# Tuning a minibinder against a deazaflavin-dependent oxidoreductase

The target is a nitroreductase family deazaflavin-dependent oxidoreductase from the Terrabacteria group.

Target sequence: MDRSVADALHRSQVIDLTTTGRRTGEPRRVEIFLHELDGQLFISGMPSPRKRAWLRNVEADPHVVVHLKGGVQADVAALARAVDDPQERRPLIEAAAARWGRTDVDLMMEQSPLIVLAPAG

Starting binder sequence: MTFDEMAAAFIEEGARYRDEEEFQKFLTRAKAFLMRKAAEAPSKDAAGRYEEAFSLLEDAQDFMLEKFEEQ

Co-folded model of the target and the binder:
Amino acid sequence: MDRSVADALHRSQVIDLTTTGRRTGEPRRVEIFLHELDGQLFISGMPSPRKRAWLRNVEADPHVVVHLKGGVQADVAALARAVDDPQERRPLIEAAAARWGRTDVDLMMEQSPLIVLAPAG
Amino acid sequence: MTFDEMAAAFIEEGARYRDEEEFQKFLTRAKAFLMRKAAEAPSKDAAGRYEEAFSLLEDAQDFMLEKFEEQ
């Protein structure tokens, strides 16, 4: 991976994420917020009793593409992993809550989606 | 207006649309507007509020896309 792309990737920013539709096998592209904390890339969201479609897609097929669309434009293949362990979840959930000015961390721990991303390579 | 009231207003306006394509276009424009406001925000706290609203619309969009695909 090009160094300028790697540097651009490791920022909290809006991206597009492409997952593989679990029912159709077709690419599904969604606009979503990418978080970065101490080198760890992750995606979360508002707490909801409904599991996100993109999360279900990741659970079925961990191969995703991160589409950078800011100053650096690039498509980056990555492996995504759903994070279910509370000890692994908490620091990432706390970071997202802090960024969004939310105080309902316990609800987010139970009901926010969370995947971590590792660029493939 | 609070971020929760703004999110509710976006969802309520979306409910007035009669088909998926118009609703998706509305959400795409709303998300773009929010991220432009975040980029122009005078502080990190203000930017974070716009990003929060963006993430609420992401959940609504994800829900509606899955519902249309399942039906």
């Amino acid at each position: 991976m090009d160094r300028s792309v790697a540097d651009a990737l490791h920022r909290s920013q809006v991206i597009d994420l492409t997952t593989t539709g679990r029912r159709t096998g077709e690419p599904r592209r969604v606009e979503i917020f990418l978080h970065e904390l101490d080198g760890q890339l992750f995606i979360s969201g508002m707490p909801s009793p409904r599991k996100r479609a993109w999360l279900r897609n990741v659970e079925a097929d961990p191969h995703v593409v991160v589409h950078l669309k800011g100053g650096v434009q690039a498509d980056v293949a990555a492996l995504a992993r759903a994070v279910d362990d509370p000890q692994e979840r908490r620091p990432l959930i706390e970071a997202a809550a802090a960024r969004w000015g939310r105080t309902d961390v316990d609800l987010m721990m139970e009901q926010s989606p969370l995947i971590v991303l590792a660029p493939a390579g | 207006m609070t971020f929760d009231e703004m999110a509710a207003a976006f969802i309520e306006e979306g409910a007035r649309y009669r088909d998926e394509e118009e609703f998706q276009k509305f959400l795409t424009r709303a998300k773009a507007f929010l991220m432009r406001k975040a980029a122009e925000a005078p502080s990190k706290d203000a930017a974070g509020r716009y990003e929060e609203a963006f993430s609420l619309l992401e959940d609504a969009q994800d829900f509606m896309l899955e519902k249309f695909e399942e039906q």

Every structure and every effect on binding described here comes from computation, not from experiment.

## Helix 3 against the target's strands

The first step is E58T, in the binder's third helix, and relative to the starting design, predicted binding improves. Binder Glu58 rests against target Ile32, forms a salt bridge with Arg52 and hydrogen-bonds to Trp54. Thr58 keeps the Ile32 contact and trades the other two for a hydrogen bond to the backbone of target Glu31. Elsewhere, binder Lys31 gains a salt bridge with target Glu31, while binder Ser55 loses contact with target Met46 and Trp100, and binder Asp59 loses its salt bridge with target Arg50.

A compact side chain that can bond to the strand's backbone seems to suit this spot better than a long, charged one. E58T is carried forward into the running best.

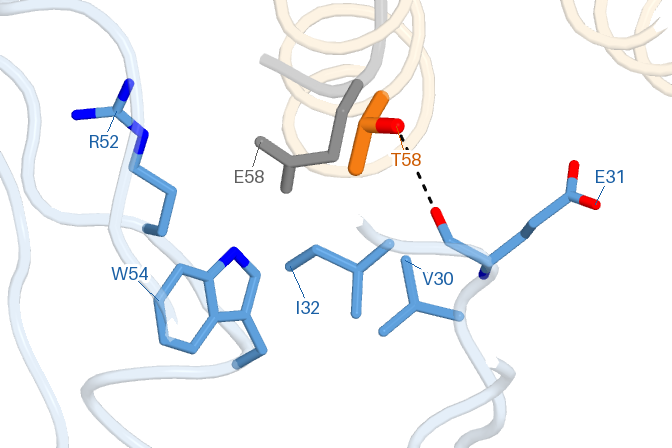
E58T, with the old side chain in gray, the new one in orange, and target Val30, Glu31, Ile32, Arg52 and Trp54 in blue. Only one of the repeated predictions is pictured each time, with dashes for its possible hydrogen bonds; the text follows the consensus of the predictions, so the two can differ.

## The binder's two ends

The next substitution, E69Q, is predicted to make the binder hold its target about as well as before. Binder Glu69, near the end of helix 3, forms a salt bridge with target Arg28, whereas the neutral Gln69 only grazes it. Ion pairs at the rim of an interface compete with water and often add little, which may be the case here. The running best keeps Glu69.

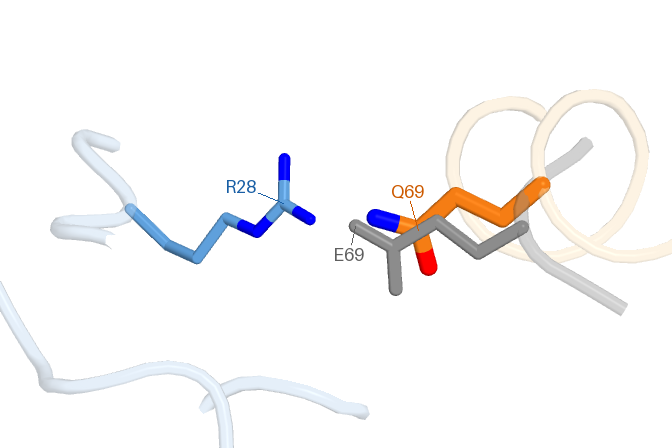
E69Q in the binder, shown with target Arg28.

As for F3E, in helix 1, the binder ends up with about the same predicted affinity. Binder Phe3 has no lasting contact with the target, while Glu3 lies against target Ser48 and hydrogen-bonds to it. The new bond may only repay the cost of taking water away from a carboxylate. The substitution is not kept.

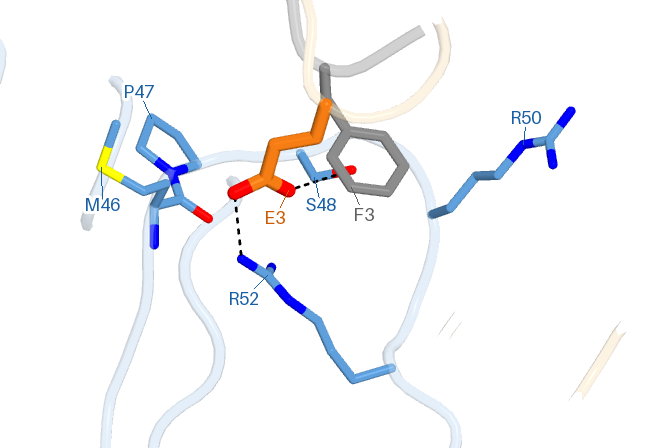
F3E in the binder, shown with target Met46, Pro47, Ser48, Arg50 and Arg52.

Consider E69L. Relative to the running best, computed affinity is neither appreciably raised nor lowered. The salt bridge with target Arg28 disappears again, and binder Leu69 hardly meets the arginine. Since acidic, neutral polar and hydrophobic side chains all fare alike, this position probably carries little of the interface. Glu69 stays.

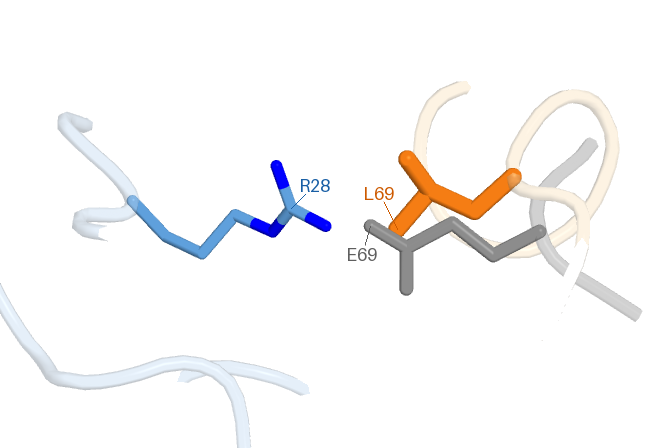
E69L in the binder, shown with target Arg28.

## The central face of helix 3

The verdict on L56Q is improved binding in the prediction. Binder Leu56 and Gln56 both sit against target Met46, in a loop. The differences lie elsewhere: binder Ser55 regains its contact with target Trp100, and binder Glu66 loses a salt bridge with target Arg22.

Glutamine can offer its methylene groups to the methionine while leaving a polar tip for water, which might suit a partly exposed site, although the contacts do not settle the reason. L56Q joins the running best.

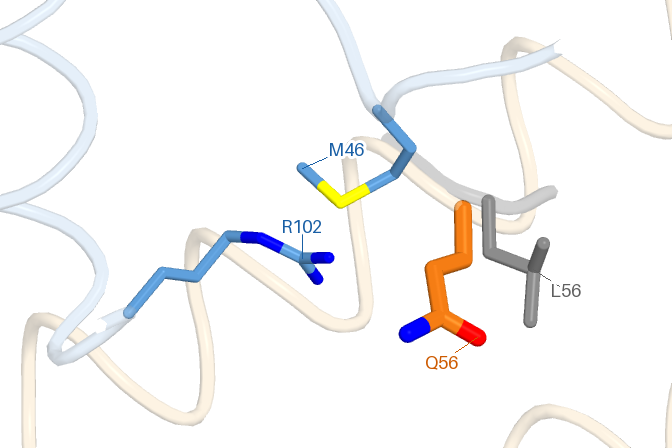
L56Q in the binder, shown with target Met46 and Arg102.

For D59V, the computed call is binding greatly weakened relative to the running best. Binder Asp59 forms a salt bridge with target Arg52; Val59 gives this up and leans on target Met46. Binder Thr58 also loses both its hydrogen bond to target Glu31 and its contact with Ile32. New contacts from binder Ser55 to target Met46 and from binder Glu69 to target Arg28 do not compensate.

The aspartate probably both complements an arginine-rich loop and helps seat the helix so that its neighbour reaches the strand. Asp59 is retained.

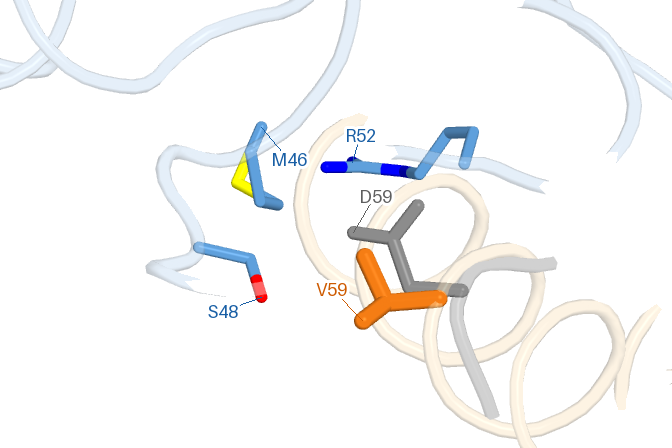
D59V in the binder, shown with target Met46, Ser48 and Arg52.

The next step is Q56N; relative to the running best, predicted binding deteriorates. Asparagine keeps the amide but is one methylene shorter, and binder Asn56 only brushes target Met46, against which Gln56 rests. Binder Glu52 also stops packing against target Arg102, and binder Ser55 against target Trp100. Polarity alone is apparently not enough here, since reach also seems to matter. Gln56 stays.

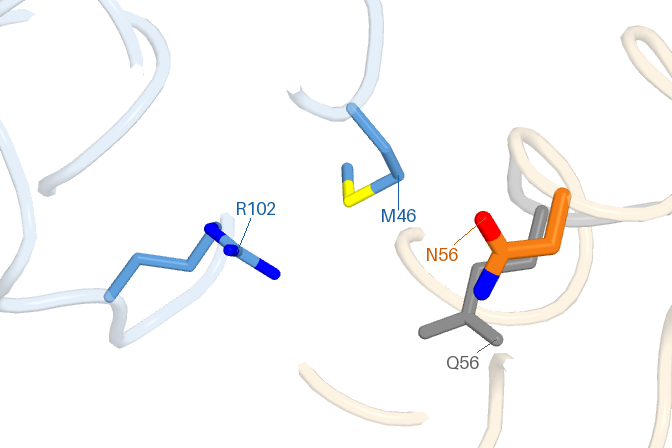
Q56N in the binder, shown with target Met46 and Arg102.

The substitution D62W makes the modelled binder hold its target far worse. Binder Asp62 nestles against target Arg52 and Ala53 and hydrogen-bonds to the backbone of Ala53 and Trp54, where a target helix begins. A short carboxylate is a classic partner for the free backbone NH groups at the start of a helix.

Trp62 instead lies against target Arg28, Val30 and Trp54, and binder Phe54 picks up a contact with target Phe33. The added packing apparently cannot replace well-placed backbone hydrogen bonds. The running best keeps Asp62.

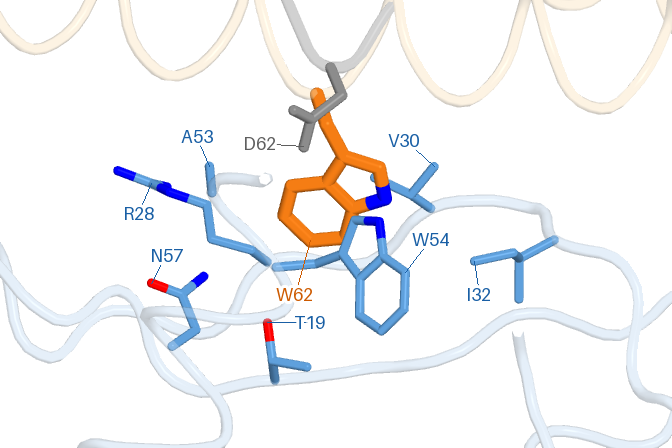
D62W in the binder, shown with target residues including Arg28, Val30, Ala53 and Trp54.

As for E51G, the binder ends up binding worse in the model. Binder Glu51 lies against target Phe33 and forms a salt bridge with Arg99, while Gly51 makes no stable contact. Its neighbours lose packing too: binder Glu52 against target Trp100 and Arg102, and binder Ser55 against Trp100. Further along, binder Gln61 gains a contact with target Val30 and a hydrogen bond to the backbone of Glu31.

This pattern suggests a looser hold around target Trp100, and glycine's low helix propensity may add to the cost. Glu51 is retained.

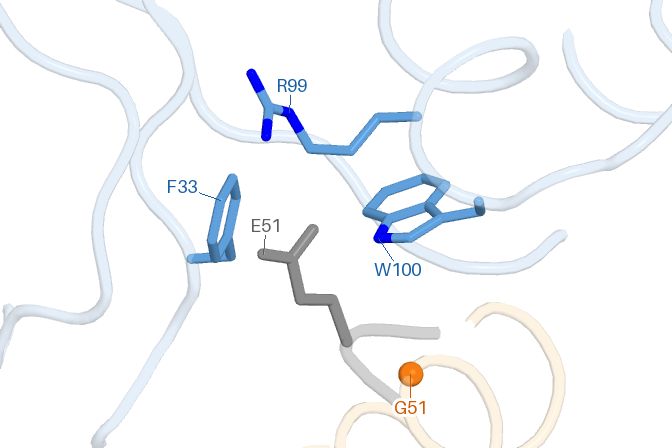
E51G in the binder, shown with target Phe33, Arg99 and Trp100.

Consider T58H. Relative to the running best, predicted affinity is sharply lowered. Binder Thr58 hydrogen-bonds to the backbone of target Glu31 and touches Ile32. With His58, the binder cannot be placed reliably on the target, so there are no new contacts to interpret. Because threonine outperforms both glutamate and histidine, a reasonable inference is that the space beside the strand favors a small side chain. Thr58 stays.

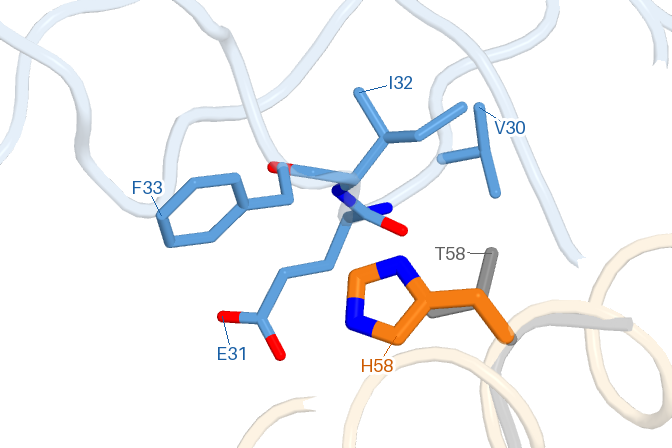
T58H in the binder, shown with target Val30, Glu31, Ile32 and Phe33.

## The tip of helix 3

The verdict on E70D is essentially unchanged predicted binding. Binder Glu70 scarcely reaches target Arg23, whereas Asp70 forms a salt bridge with it. This mirrors position 69: at this end of the helix, gaining an ion pair seems to matter as little as losing one. The substitution is not carried forward.

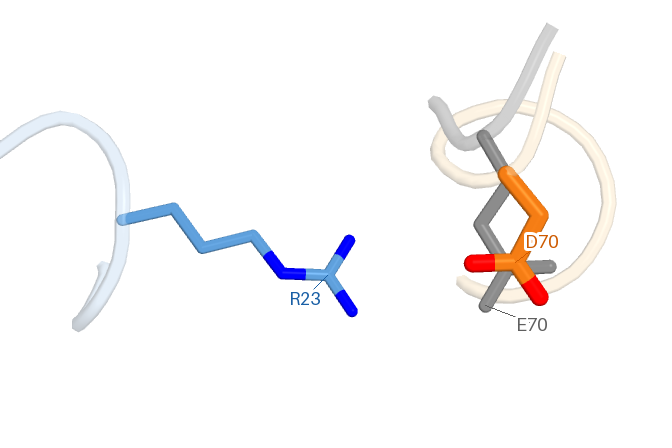
E70D in the binder, shown with target Arg23.

## The patches around target Ile32 and Trp100

For F54E, the prediction is binding greatly weakened relative to the running best. Binder Phe54 lays its ring against target Val14, Glu31 and Ile32, all in strands. The Glu54 variant yields no dependable bound structure, so any explanation rests on the old contacts. A carboxylate here would face two hydrophobic side chains and a like charge, and would presumably be a poor replacement for the ring. Phe54 is retained.

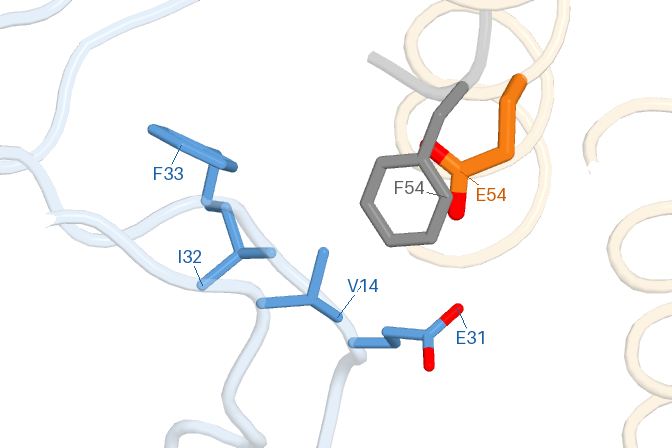
F54E in the binder, shown with target Val14, Glu31, Ile32 and Phe33.

Next comes E52N; relative to the running best, computed binding improves. Binder Glu52 and Asn52 both fit against target Met46, Trp100 and Arg102, but the salt bridge with Arg102 becomes a hydrogen bond. Binder Glu66 also recovers its salt bridge with target Arg22.

A neutral amide may cost less than a charge to tuck beside methionine and tryptophan, while still giving the arginine a partner. E52N enters the running best.

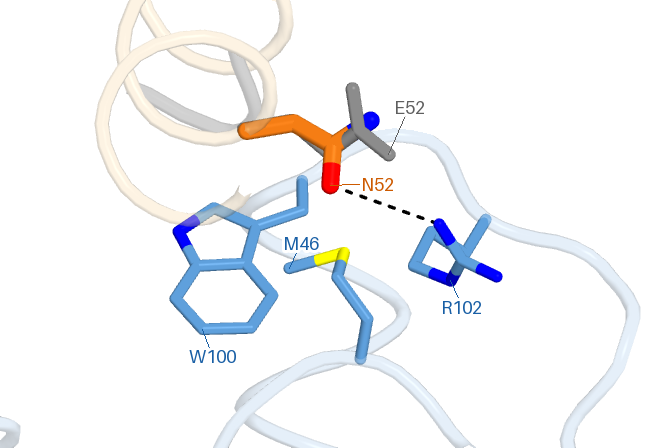
E52N in the binder, shown with target Met46, Trp100 and Arg102.

## Helices 1 and 2, behind the interface

The substitution F3P is predicted to make the binder hold its target better. Neither Phe3 nor Pro3 of the binder stays in contact with the target. Elsewhere, binder Arg49 gains a hydrogen bond to the backbone of target Trp100, and binder Glu66 loses its contacts with target Arg22 and Ala53.

Proline is often tolerated in the first turn of a helix and might subtly adjust the fold, but the contacts at this position do not explain the gain. F3P is carried forward.

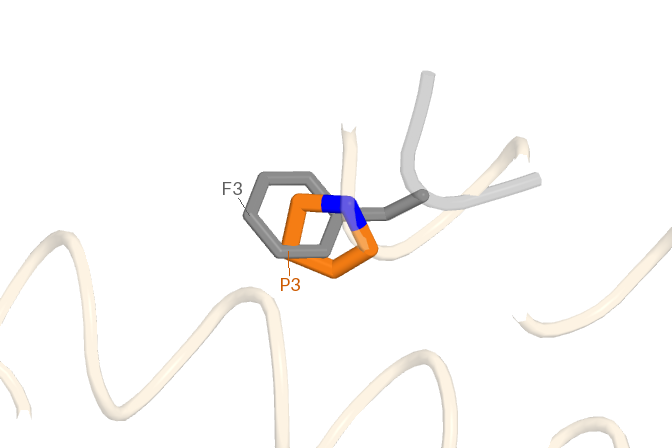
F3P in the binder, with no target residue near enough to be drawn.

As for L27I, in helix 2, the binder ends up with higher predicted affinity. Binder residue 27 has no persistent target contact in either form. However, binder Asp59 gains a backbone hydrogen bond and a salt bridge with target Arg50, and binder Asp62 also pairs with that arginine. Meanwhile, binder Lys31 loses its packing and salt bridge with target Glu31, and binder Phe63 parts from target Arg52.

The effect is presumably indirect, perhaps a change in internal packing that presents the two aspartates better. L27I is added to the running best.

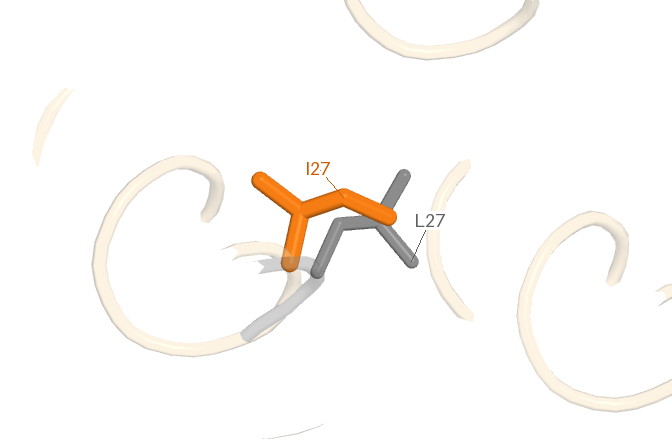
L27I in the binder, with no target residue near enough to be drawn.

## The target's Arg50 loop

Consider F63L. Relative to the running best, expected affinity stays about level. Binder Phe63 and Leu63 both rest on target Arg50, which suggests that this contact does not need an aromatic ring. Phe63 stays.

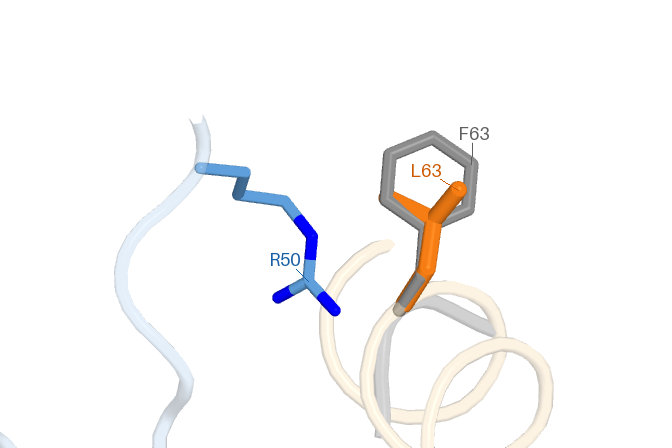
F63L in the binder, shown with target Arg50.

## The interface as a whole

The best design overall carries F3P, L27I, E52N, L56Q and E58T. It is predicted to bind far better than the starting design, and its interface is modelled with confidence.

Final binder sequence: MTPDEMAAAFIEEGARYRDEEEFQKFITRAKAFLMRKAAEAPSKDAAGRYENAFSQLTDAQDFMLEKFEEQ

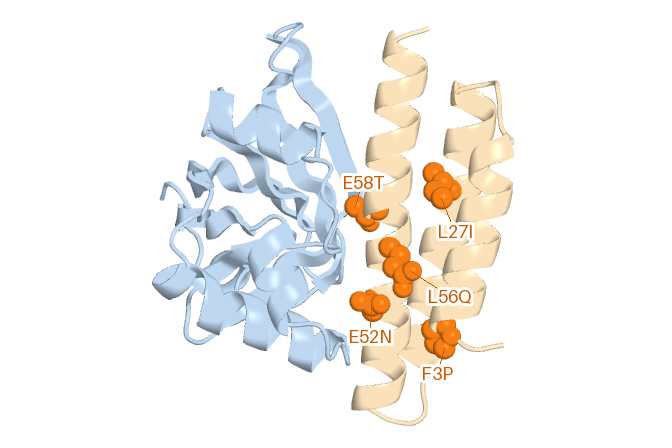
The whole final complex, with the target in pale blue, the binder in pale orange and the side chains that differ from the start as orange spheres.

The predictions favor a binder whose third helix carries the interface, with four positions standing out. Position 54 suits a hydrophobic ring against target Val14, Glu31 and Ile32, and position 58 a small side chain that hydrogen-bonds to the backbone of target Glu31. Positions 59 and 62 favor aspartates, which engage target Arg50 and Arg52 and the backbone at Ala53.

Around these, the predictions favor glutamate at binder position 51, facing target Phe33 and Arg99, and neutral amides beside target Met46: asparagine at 52 and the longer glutamine at 56. Binder Pro3 and Ile27 appear to help indirectly, while positions 63, 69 and 70 tolerate the substitutions tried.

The changes predicted to cost most are hydrophobic replacements for the two aspartates, an acid at 54 and a bulky ring at 58. Glycine at 51 and a shortened amide at 56 are also best avoided.